# Swapping residues in a minibinder against an ACT domain-containing protein

The target was an ACT domain-containing protein from Oscillospiraceae, possibly a single domain of the full protein.

Target sequence: MSDSDIRHSERFAVVSCDVLPEVFLKVMEVKRLLACGEEKSSASACKRADISRSAFYKYRDSVFTYEEKLKGRIVSLYAVLRDNPGVLSSLLSCLHKCNANVLTLNQSVPIDGAAAVTVTVKLSGGPMDGATLRKEVCSVEGVVEARLISEE

Starting minibinder, 67 residues: GRSVAELLAEARRALRRAVRESDGTSLSPDVLPFFEDPDFASEEDWEEFVRGFVRLWHEARREVAAQ

Here is the predicted structure of the unmutated complex.
Amino acid sequence: MSDSDIRHSERFAVVSCDVLPEVFLKVMEVKRLLACGEEKSSASACKRADISRSAFYKYRDSVFTYEEKLKGRIVSLYAVLRDNPGVLSSLLSCLHKCNANVLTLNQSVPIDGAAAVTVTVKLSGGPMDGATLRKEVCSVEGVVEARLISEE
Amino acid sequence: GRSVAELLAEARRALRRAVRESDGTSLSPDVLPFFEDPDFASEEDWEEFVRGFVRLWHEARREVAAQ
């Protein structure tokens, strides 16, 4: 039996593109053409990738690149910030540079010169994940610690 | 797009209202879109806006706490 995938109850697997049927490669190419803006409609993208629109829609929500599957992740972080004027803005700038769109932000009243911040973000593509985002936040001057609370 | 100063002037009133309604511990949905606005001409303008926004938030929290 699939040794690692039984434990996840997910219906997805990660496989090399080299073993995929050509139709699935074409689905991913249509998605790439639309995402990068080389084509502006599914009709034109499907024509360019040599796949019917019906086949594209049949598999669109079942076949993803590895990067695409990570897209749109929701990450919640807990951070302790020194109570200095520029620390929170530096944190927000860090999140912006990581392409993390803030969905919620909560900051406690400072206690003993530090305030807890909880932030939830949506990662909008690329290789960034929650563990990497936490490390970037920990590197911000004035951030005492950061913890990953949840990741989609 | 709109200038940083214009956006901060608009945000000031919204922040004061939001802080009173939430006791200053969280930002209401009404104010979160201000700093996600894609209209900024440059990253420097976005960073200037974020610094001003955070300053205004802290000012509003102090004003409400003083009442």

The site on the target comprised a helical face (L88, S89, L92, S93, H96), strand residues (N101 through S108, plus A115) and the loop residues D83, V109 and P110.

None of these binders was made or tested; all structures and binding effects are predictions. In each round, a script made one or more swaps in the parent sequence, meaning the best design so far. The starting design had no reliably predicted position on the target.

## 1. Position 35

Swapping F to D at position 35, in a binder loop, came out behind in the prediction. Neither version docked convincingly, so no contacts could explain the difference. The starting design remained the parent sequence.

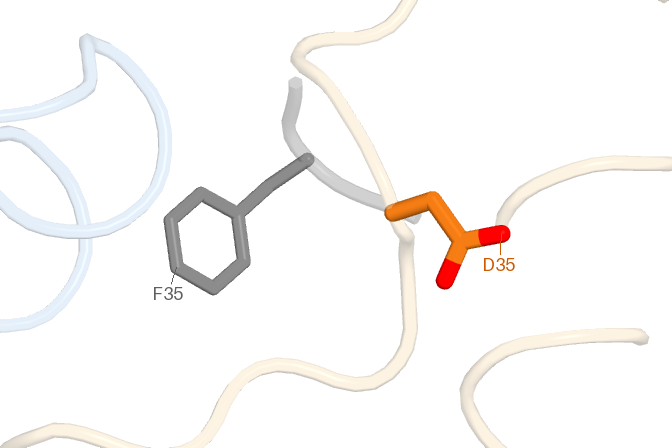
F to D at position 35, old binder overlaid on the new pose, with the old side chain gray, the new one orange and no target residue (blue in close-ups) near enough to draw. In every panel, a dashed line is a polar contact in that particular model; the description keeps to bonds found in a majority of the models.

## 2. Position 50

V to N at position 50, in the binder's second helix, was predicted to improve binding and was kept. The binder now had a well-defined placement, with N50 hydrogen bonding to target S89 and S93, including the S89 backbone, and resting against L92. An amide can donate and accept hydrogen bonds, so it probably suited these serines better than valine did.

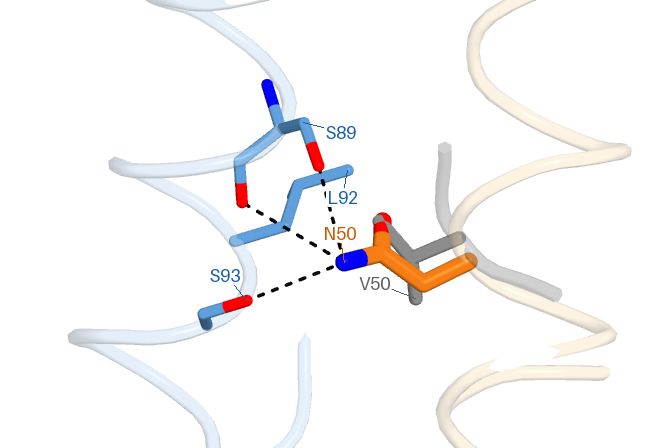
V to N at position 50, with target S89, L92 and S93.

## 3. Position 28

The calculation strongly disfavored S to L at position 28, in the binder's strand, and the swap was dropped. Serine had only grazed target L103 and T104, yet with leucine the binder lost its defined placement. The larger side chain may have been hard to accommodate beside the target strand.

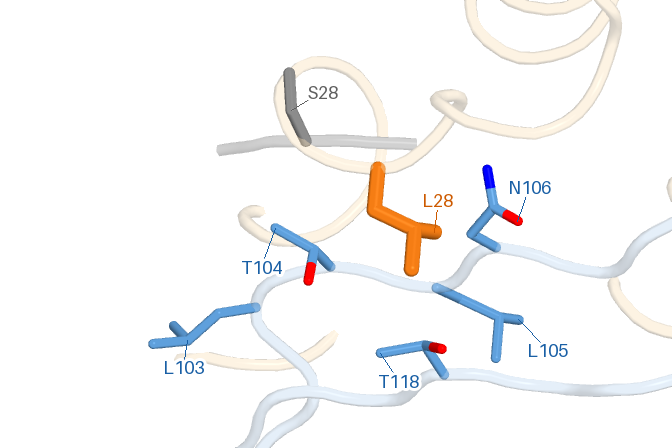
S to L at position 28, overlaid on the earlier pose, with target L103, T104, L105, N106 and T118.

## 4. Positions 24, 26 and 50

This round combined G to E at position 24, S to L at position 26 and N to S at position 50. It came out far behind in the prediction and was discarded.

In the parent sequence, loop residue G24 had no consistent contact, strand residue S26 lay against target N106, and N50 bonded to target S89 and S93. The variant could not be placed reliably. Serine may have been too short to replace N50, but no swap was isolated.

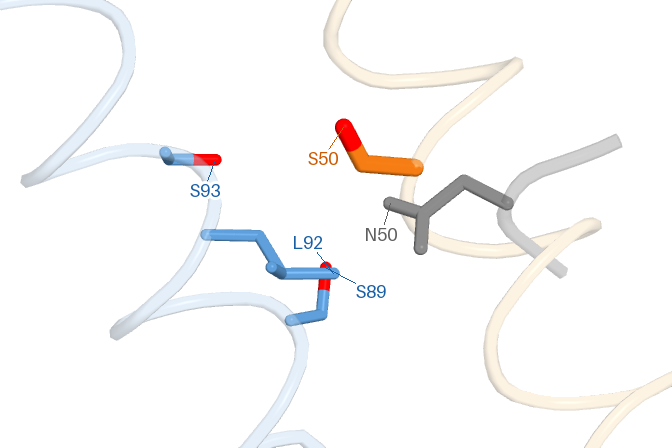
N to S at position 50, with target S89, L92 and S93.

## 5. Position 46

With W to I at position 46, in the second helix, the binder was predicted to bind much more weakly. Tryptophan had covered target L92, S93 and H96, whereas isoleucine gave no dependable complex, probably because it lacks the broad, flat ring. W46 stayed.

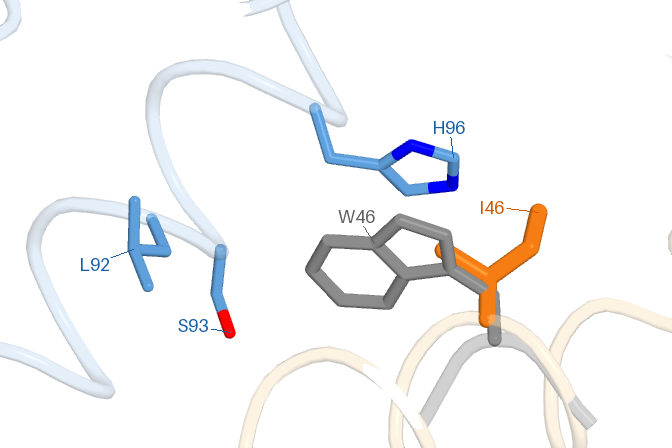
W to I at position 46, overlaid on the earlier pose, with target L92, S93 and H96.

## 6. Position 27

L to S at position 27, in the binder's strand, had a large negative predicted effect and was rejected. L27 had shared a backbone hydrogen bond with target L105, and the variant's docking was uncertain. Serine has the same backbone groups, so that contact alone did not explain the result. Leucine may have helped hold the strand in shape.

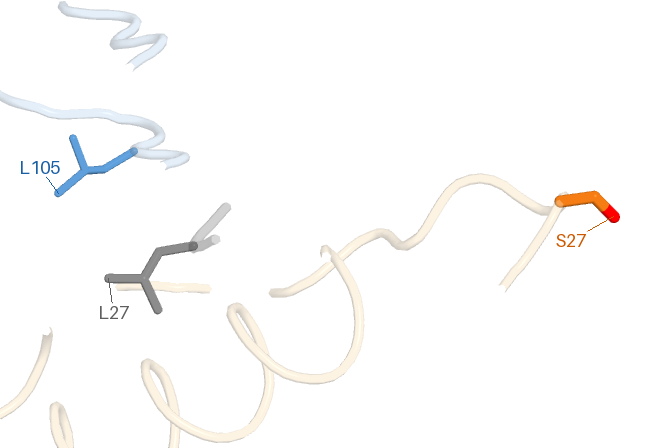
L to S at position 27, overlaid on the earlier pose, with target L105.

## 7. Positions 24, 27 and 53

Together, G to K at position 24, L to K at position 27 and F to V at position 53 were predicted to impair binding severely. None was kept.

G24 had been free of lasting contacts, L27 had paired with target L105, and F53, in the second helix, had leaned on target L92 and L105. No clear binding mode remained. Lost hydrophobic bulk was a plausible cause, though the swaps could not be separated.

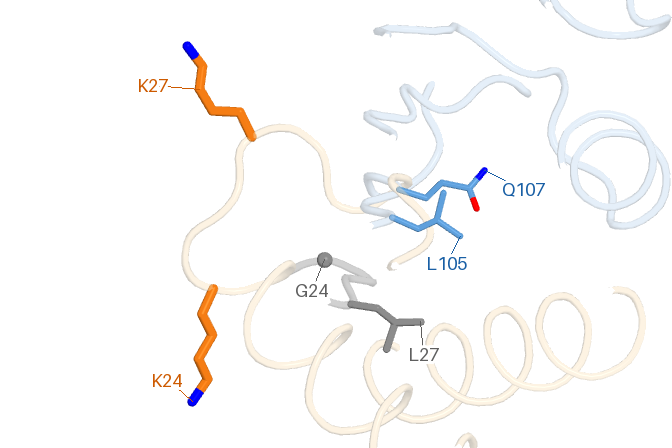
L to K at position 27 and G to K at position 24, overlaid on the earlier pose, with target L105 and Q107.

## 8. Position 46

W to T at position 46 was heavily disfavored by the calculation, leaving the parent sequence unchanged. Without the ring against target L92, S93 and H96, the binder had no settled position. Smaller residues, polar and nonpolar, had now fared alike, suggesting that size or shape mattered here.

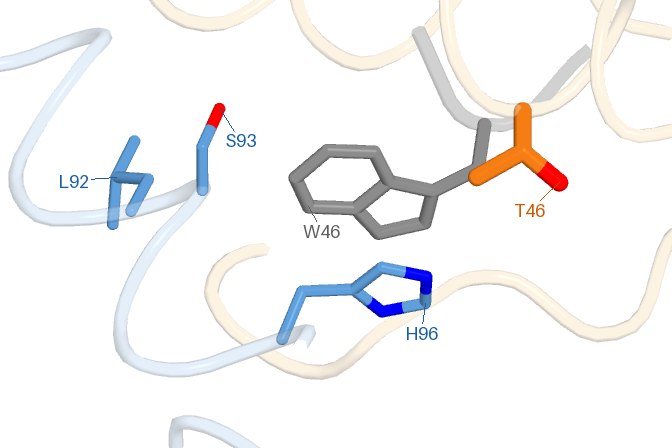
W to T at position 46, overlaid on the earlier pose, with target L92, S93 and H96.

## 9. Position 43

The predicted effect of E to R at position 43, in the second helix, was strongly negative. Glutamate had hydrogen bonded to target H96, while the arginine variant did not dock reliably. Replacing a negatively charged acceptor with a positively charged donor probably spoiled that pairing. E43 was retained.

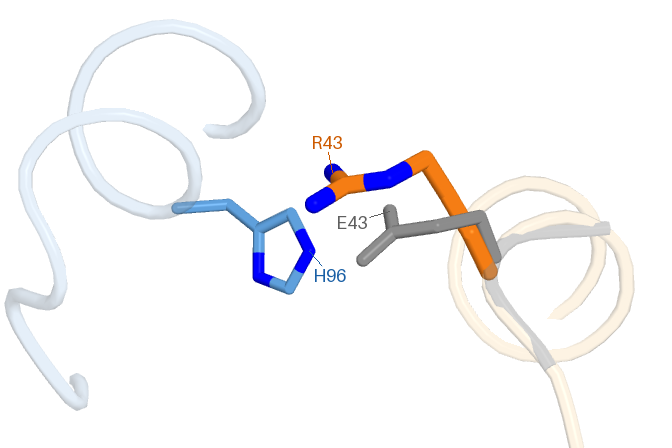
E to R at position 43, overlaid on the earlier pose, with target H96.

## 10. Position 35

F to S at position 35 fell far behind in the prediction and was set aside. The phenyl ring had sat against target V102, and serine left the placement unresolved. Together with round 1, this suggested that the loop position preferred a large ring to a small polar group.

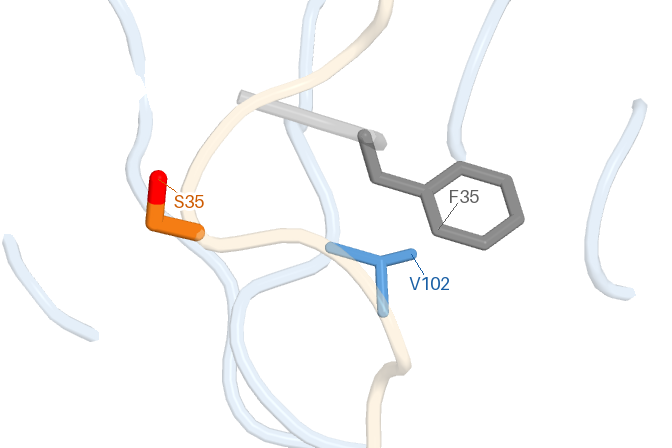
F to S at position 35, overlaid on the earlier pose, with target V102.

## 11. Position 29

With P to L at position 29, in the strand, the binder was predicted to bind much more tightly, and it became the parent sequence. Proline had rested on target L103; leucine instead made a backbone hydrogen bond with L105.

Binder T25 gained a backbone bond to target V109, and binder V31 gained one to L103 along with packing against V102. Meanwhile, binder F35 lost its packing with V102, as did N50 and F53 with L92. Proline lacks a backbone NH and fits poorly in regular strands, so its removal probably allowed longer pairing with the target strand.

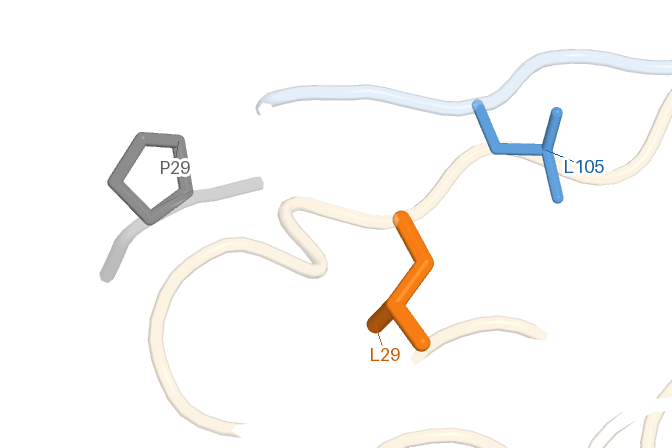
P to L at position 29, old binder overlaid on the new pose, with target L105.

## 12. Positions 35, 47 and 58

F to Y at position 35, E to H at position 47 and H to D at position 58 jointly came out ahead in the prediction. All three were carried forward.

Their contacts were faint. Y35 brushed target N101 as well as L92 and V102, which F35 had already reached. In the second helix, H47 skimmed target S93 and H96, where glutamate had met only S93. D58 grazed target L88, where histidine had no regular partner.

Elsewhere, binder E43 gained packing against H96, W46 lost it against L92, and N50 lost its bonds to S93 and the S89 backbone. These mixed changes did not clearly explain the gain or single out any swap.

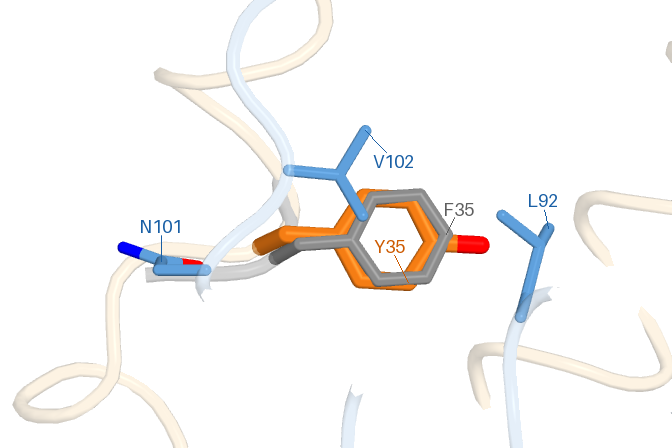
F to Y at position 35, with target L92, N101 and V102.

## 13. Position 27

L to D at position 27 was predicted to impair binding greatly, so leucine stayed. By now its backbone paired with target Q107, and aspartate left no trustworthy pose. Every polar replacement here had accompanied a large setback, hinting that leucine's hydrophobic side chain supported the strand.

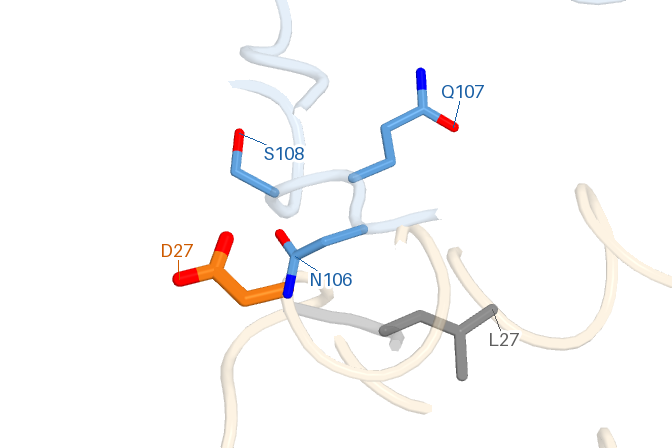
L to D at position 27, overlaid on the earlier pose, with target N106, Q107 and S108.

## 14. Position 32

L to G at position 32, in a binder loop, left the prediction about level and was not adopted. Glycine kept the backbone bond to target L103 but gave up the packing there. New contacts may have compensated: binder S26 bonded to target N106, while binder V31 and E36 settled against L105 and N101, respectively.

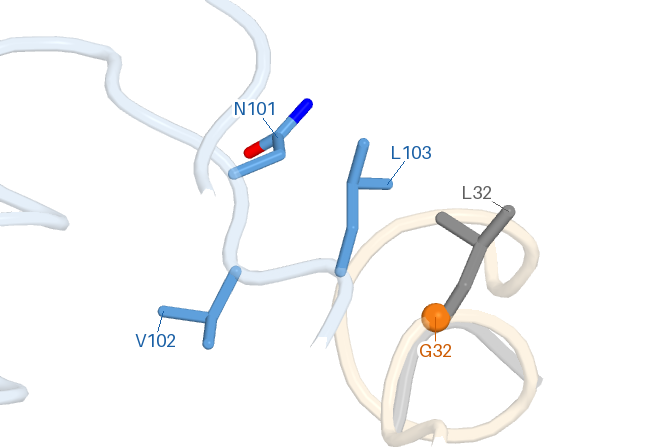
L to G at position 32, with target N101, V102 and L103.

## 15. Position 47

The calculation was essentially indifferent to H to R at position 47. Histidine had only skimmed target S93 and H96, and arginine made no persistent contact, so there was apparently little to lose. The parent sequence kept H47.

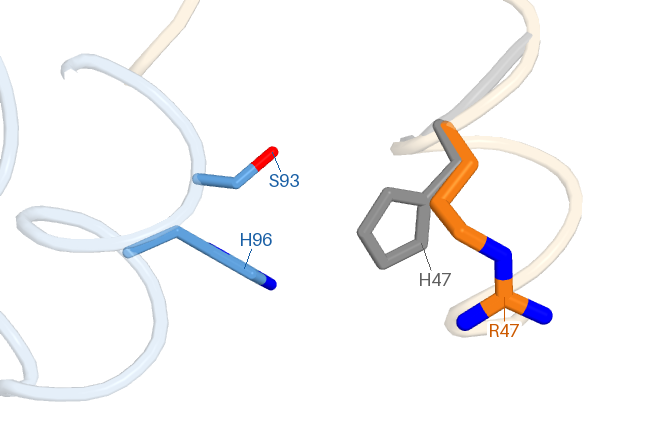
H to R at position 47, with target S93 and H96.

## 16. Positions 31, 46 and 50

V to A at position 31, W to F at position 46 and N to A at position 50 together had a strongly negative predicted effect and were dropped.

A31 kept the backbone bond to target L103 but lost valine's packing against V102, L103 and T104. F46 still lay against target S93 and H96, without tryptophan's hydrogen bond to H96. A50 lost the bond to target S89.

Binder F53 gained packing against L92 and L105, while binder E43 and A65 lost theirs against H96 and V109, respectively. Several losses probably added up, in unknown proportions.

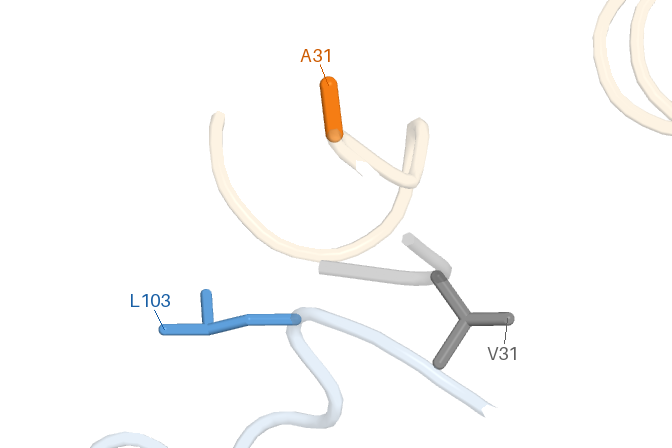
V to A at position 31, old binder overlaid on the new pose, with target L103.

## 17. Position 57

W to M at position 57, in the second helix, came out far behind in the prediction and was rejected. Methionine still reached target L88 and L105, but lost both the packing and the hydrogen bond with Q107. Binder F53 gained contact with L105, apparently too little to compensate. Tryptophan's combination of a broad nonpolar surface and a ring NH probably suited this mixed patch.

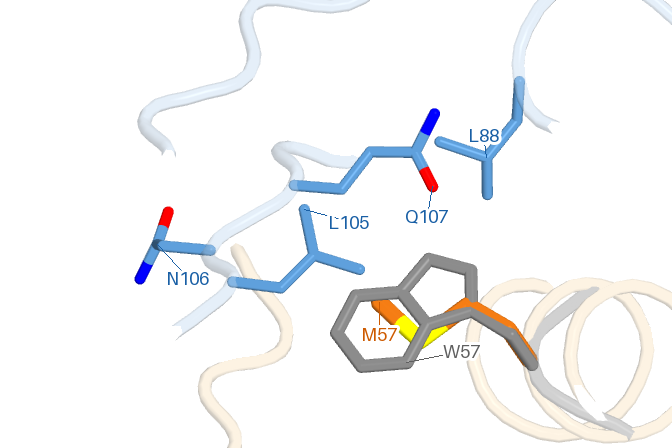
W to M at position 57, with target L88, L105, N106 and Q107.

## 18. Position 31

V to L at position 31 had a roughly neutral predicted effect, and valine stayed. Leucine preserved the backbone bond to target L103 and the contact with V102, trading packing against L103 and T104 for L105. Binder S26 gained a hydrogen bond to target N106, and binder E36 met N101 and formed a salt bridge with K122, without evident net benefit.

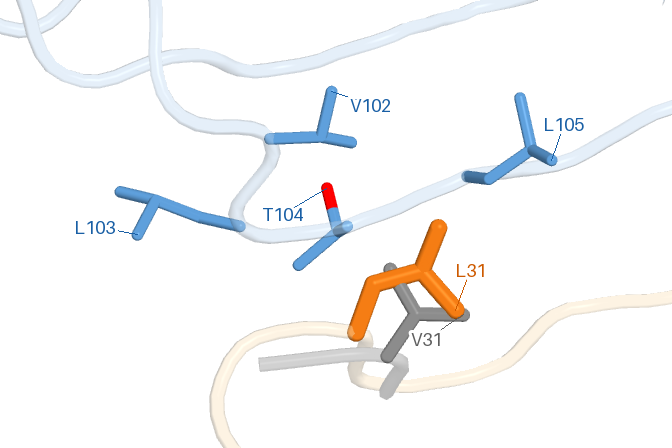
V to L at position 31, with target V102, L103, T104 and L105.

## What the target wants from a binder

The best design came from round 12 and was predicted to bind far more tightly than the start. It carried the new residues L29, Y35, H47, N50 and D58.

Final sequence: GRSVAELLAEARRALRRAVRESDGTSLSLDVLPFYEDPDFASEEDWHEFNRGFVRLWDEARREVAAQ

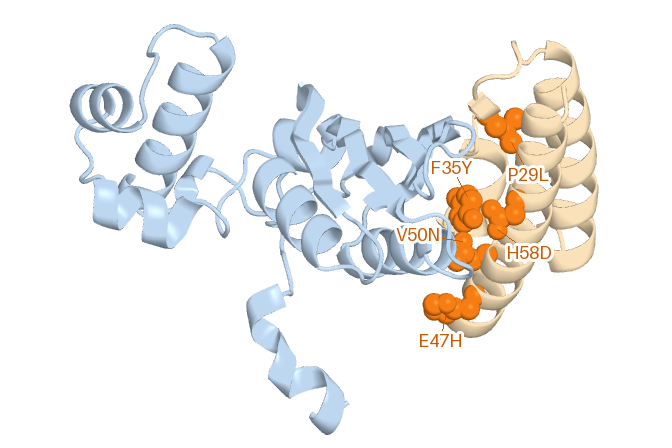
The whole final complex, target pale blue and binder pale orange, with side chains that differ from the start as orange spheres.

The predictions favored extended backbone pairing: binder T25 with target V109, L27 with Q107, L29 with L105, and V31 and L32 with L103. Along this stretch they preferred hydrophobic leucine at 27, small serine at 28 and leucine over proline at 29. Position 31 accepted valine or leucine, 32 tolerated glycine, and nearby 35 did best with an aromatic ring.

On the second helix, the favored designs offered an acceptor, E43, to target H96 and an amide, N50, to target S89. Two tryptophans combined packing with hydrogen bonding, W46 at H96 and W57 at Q107. Binder V54 against L88 and S89, R61 at D83 and Q107, and A65 against V109 completed the modelled interface but were never varied.

The calculations argued against proline at 29, polar residues at 27, bulk at 28, small polar residues at 35, charge reversal at 43 and shrinking either tryptophan.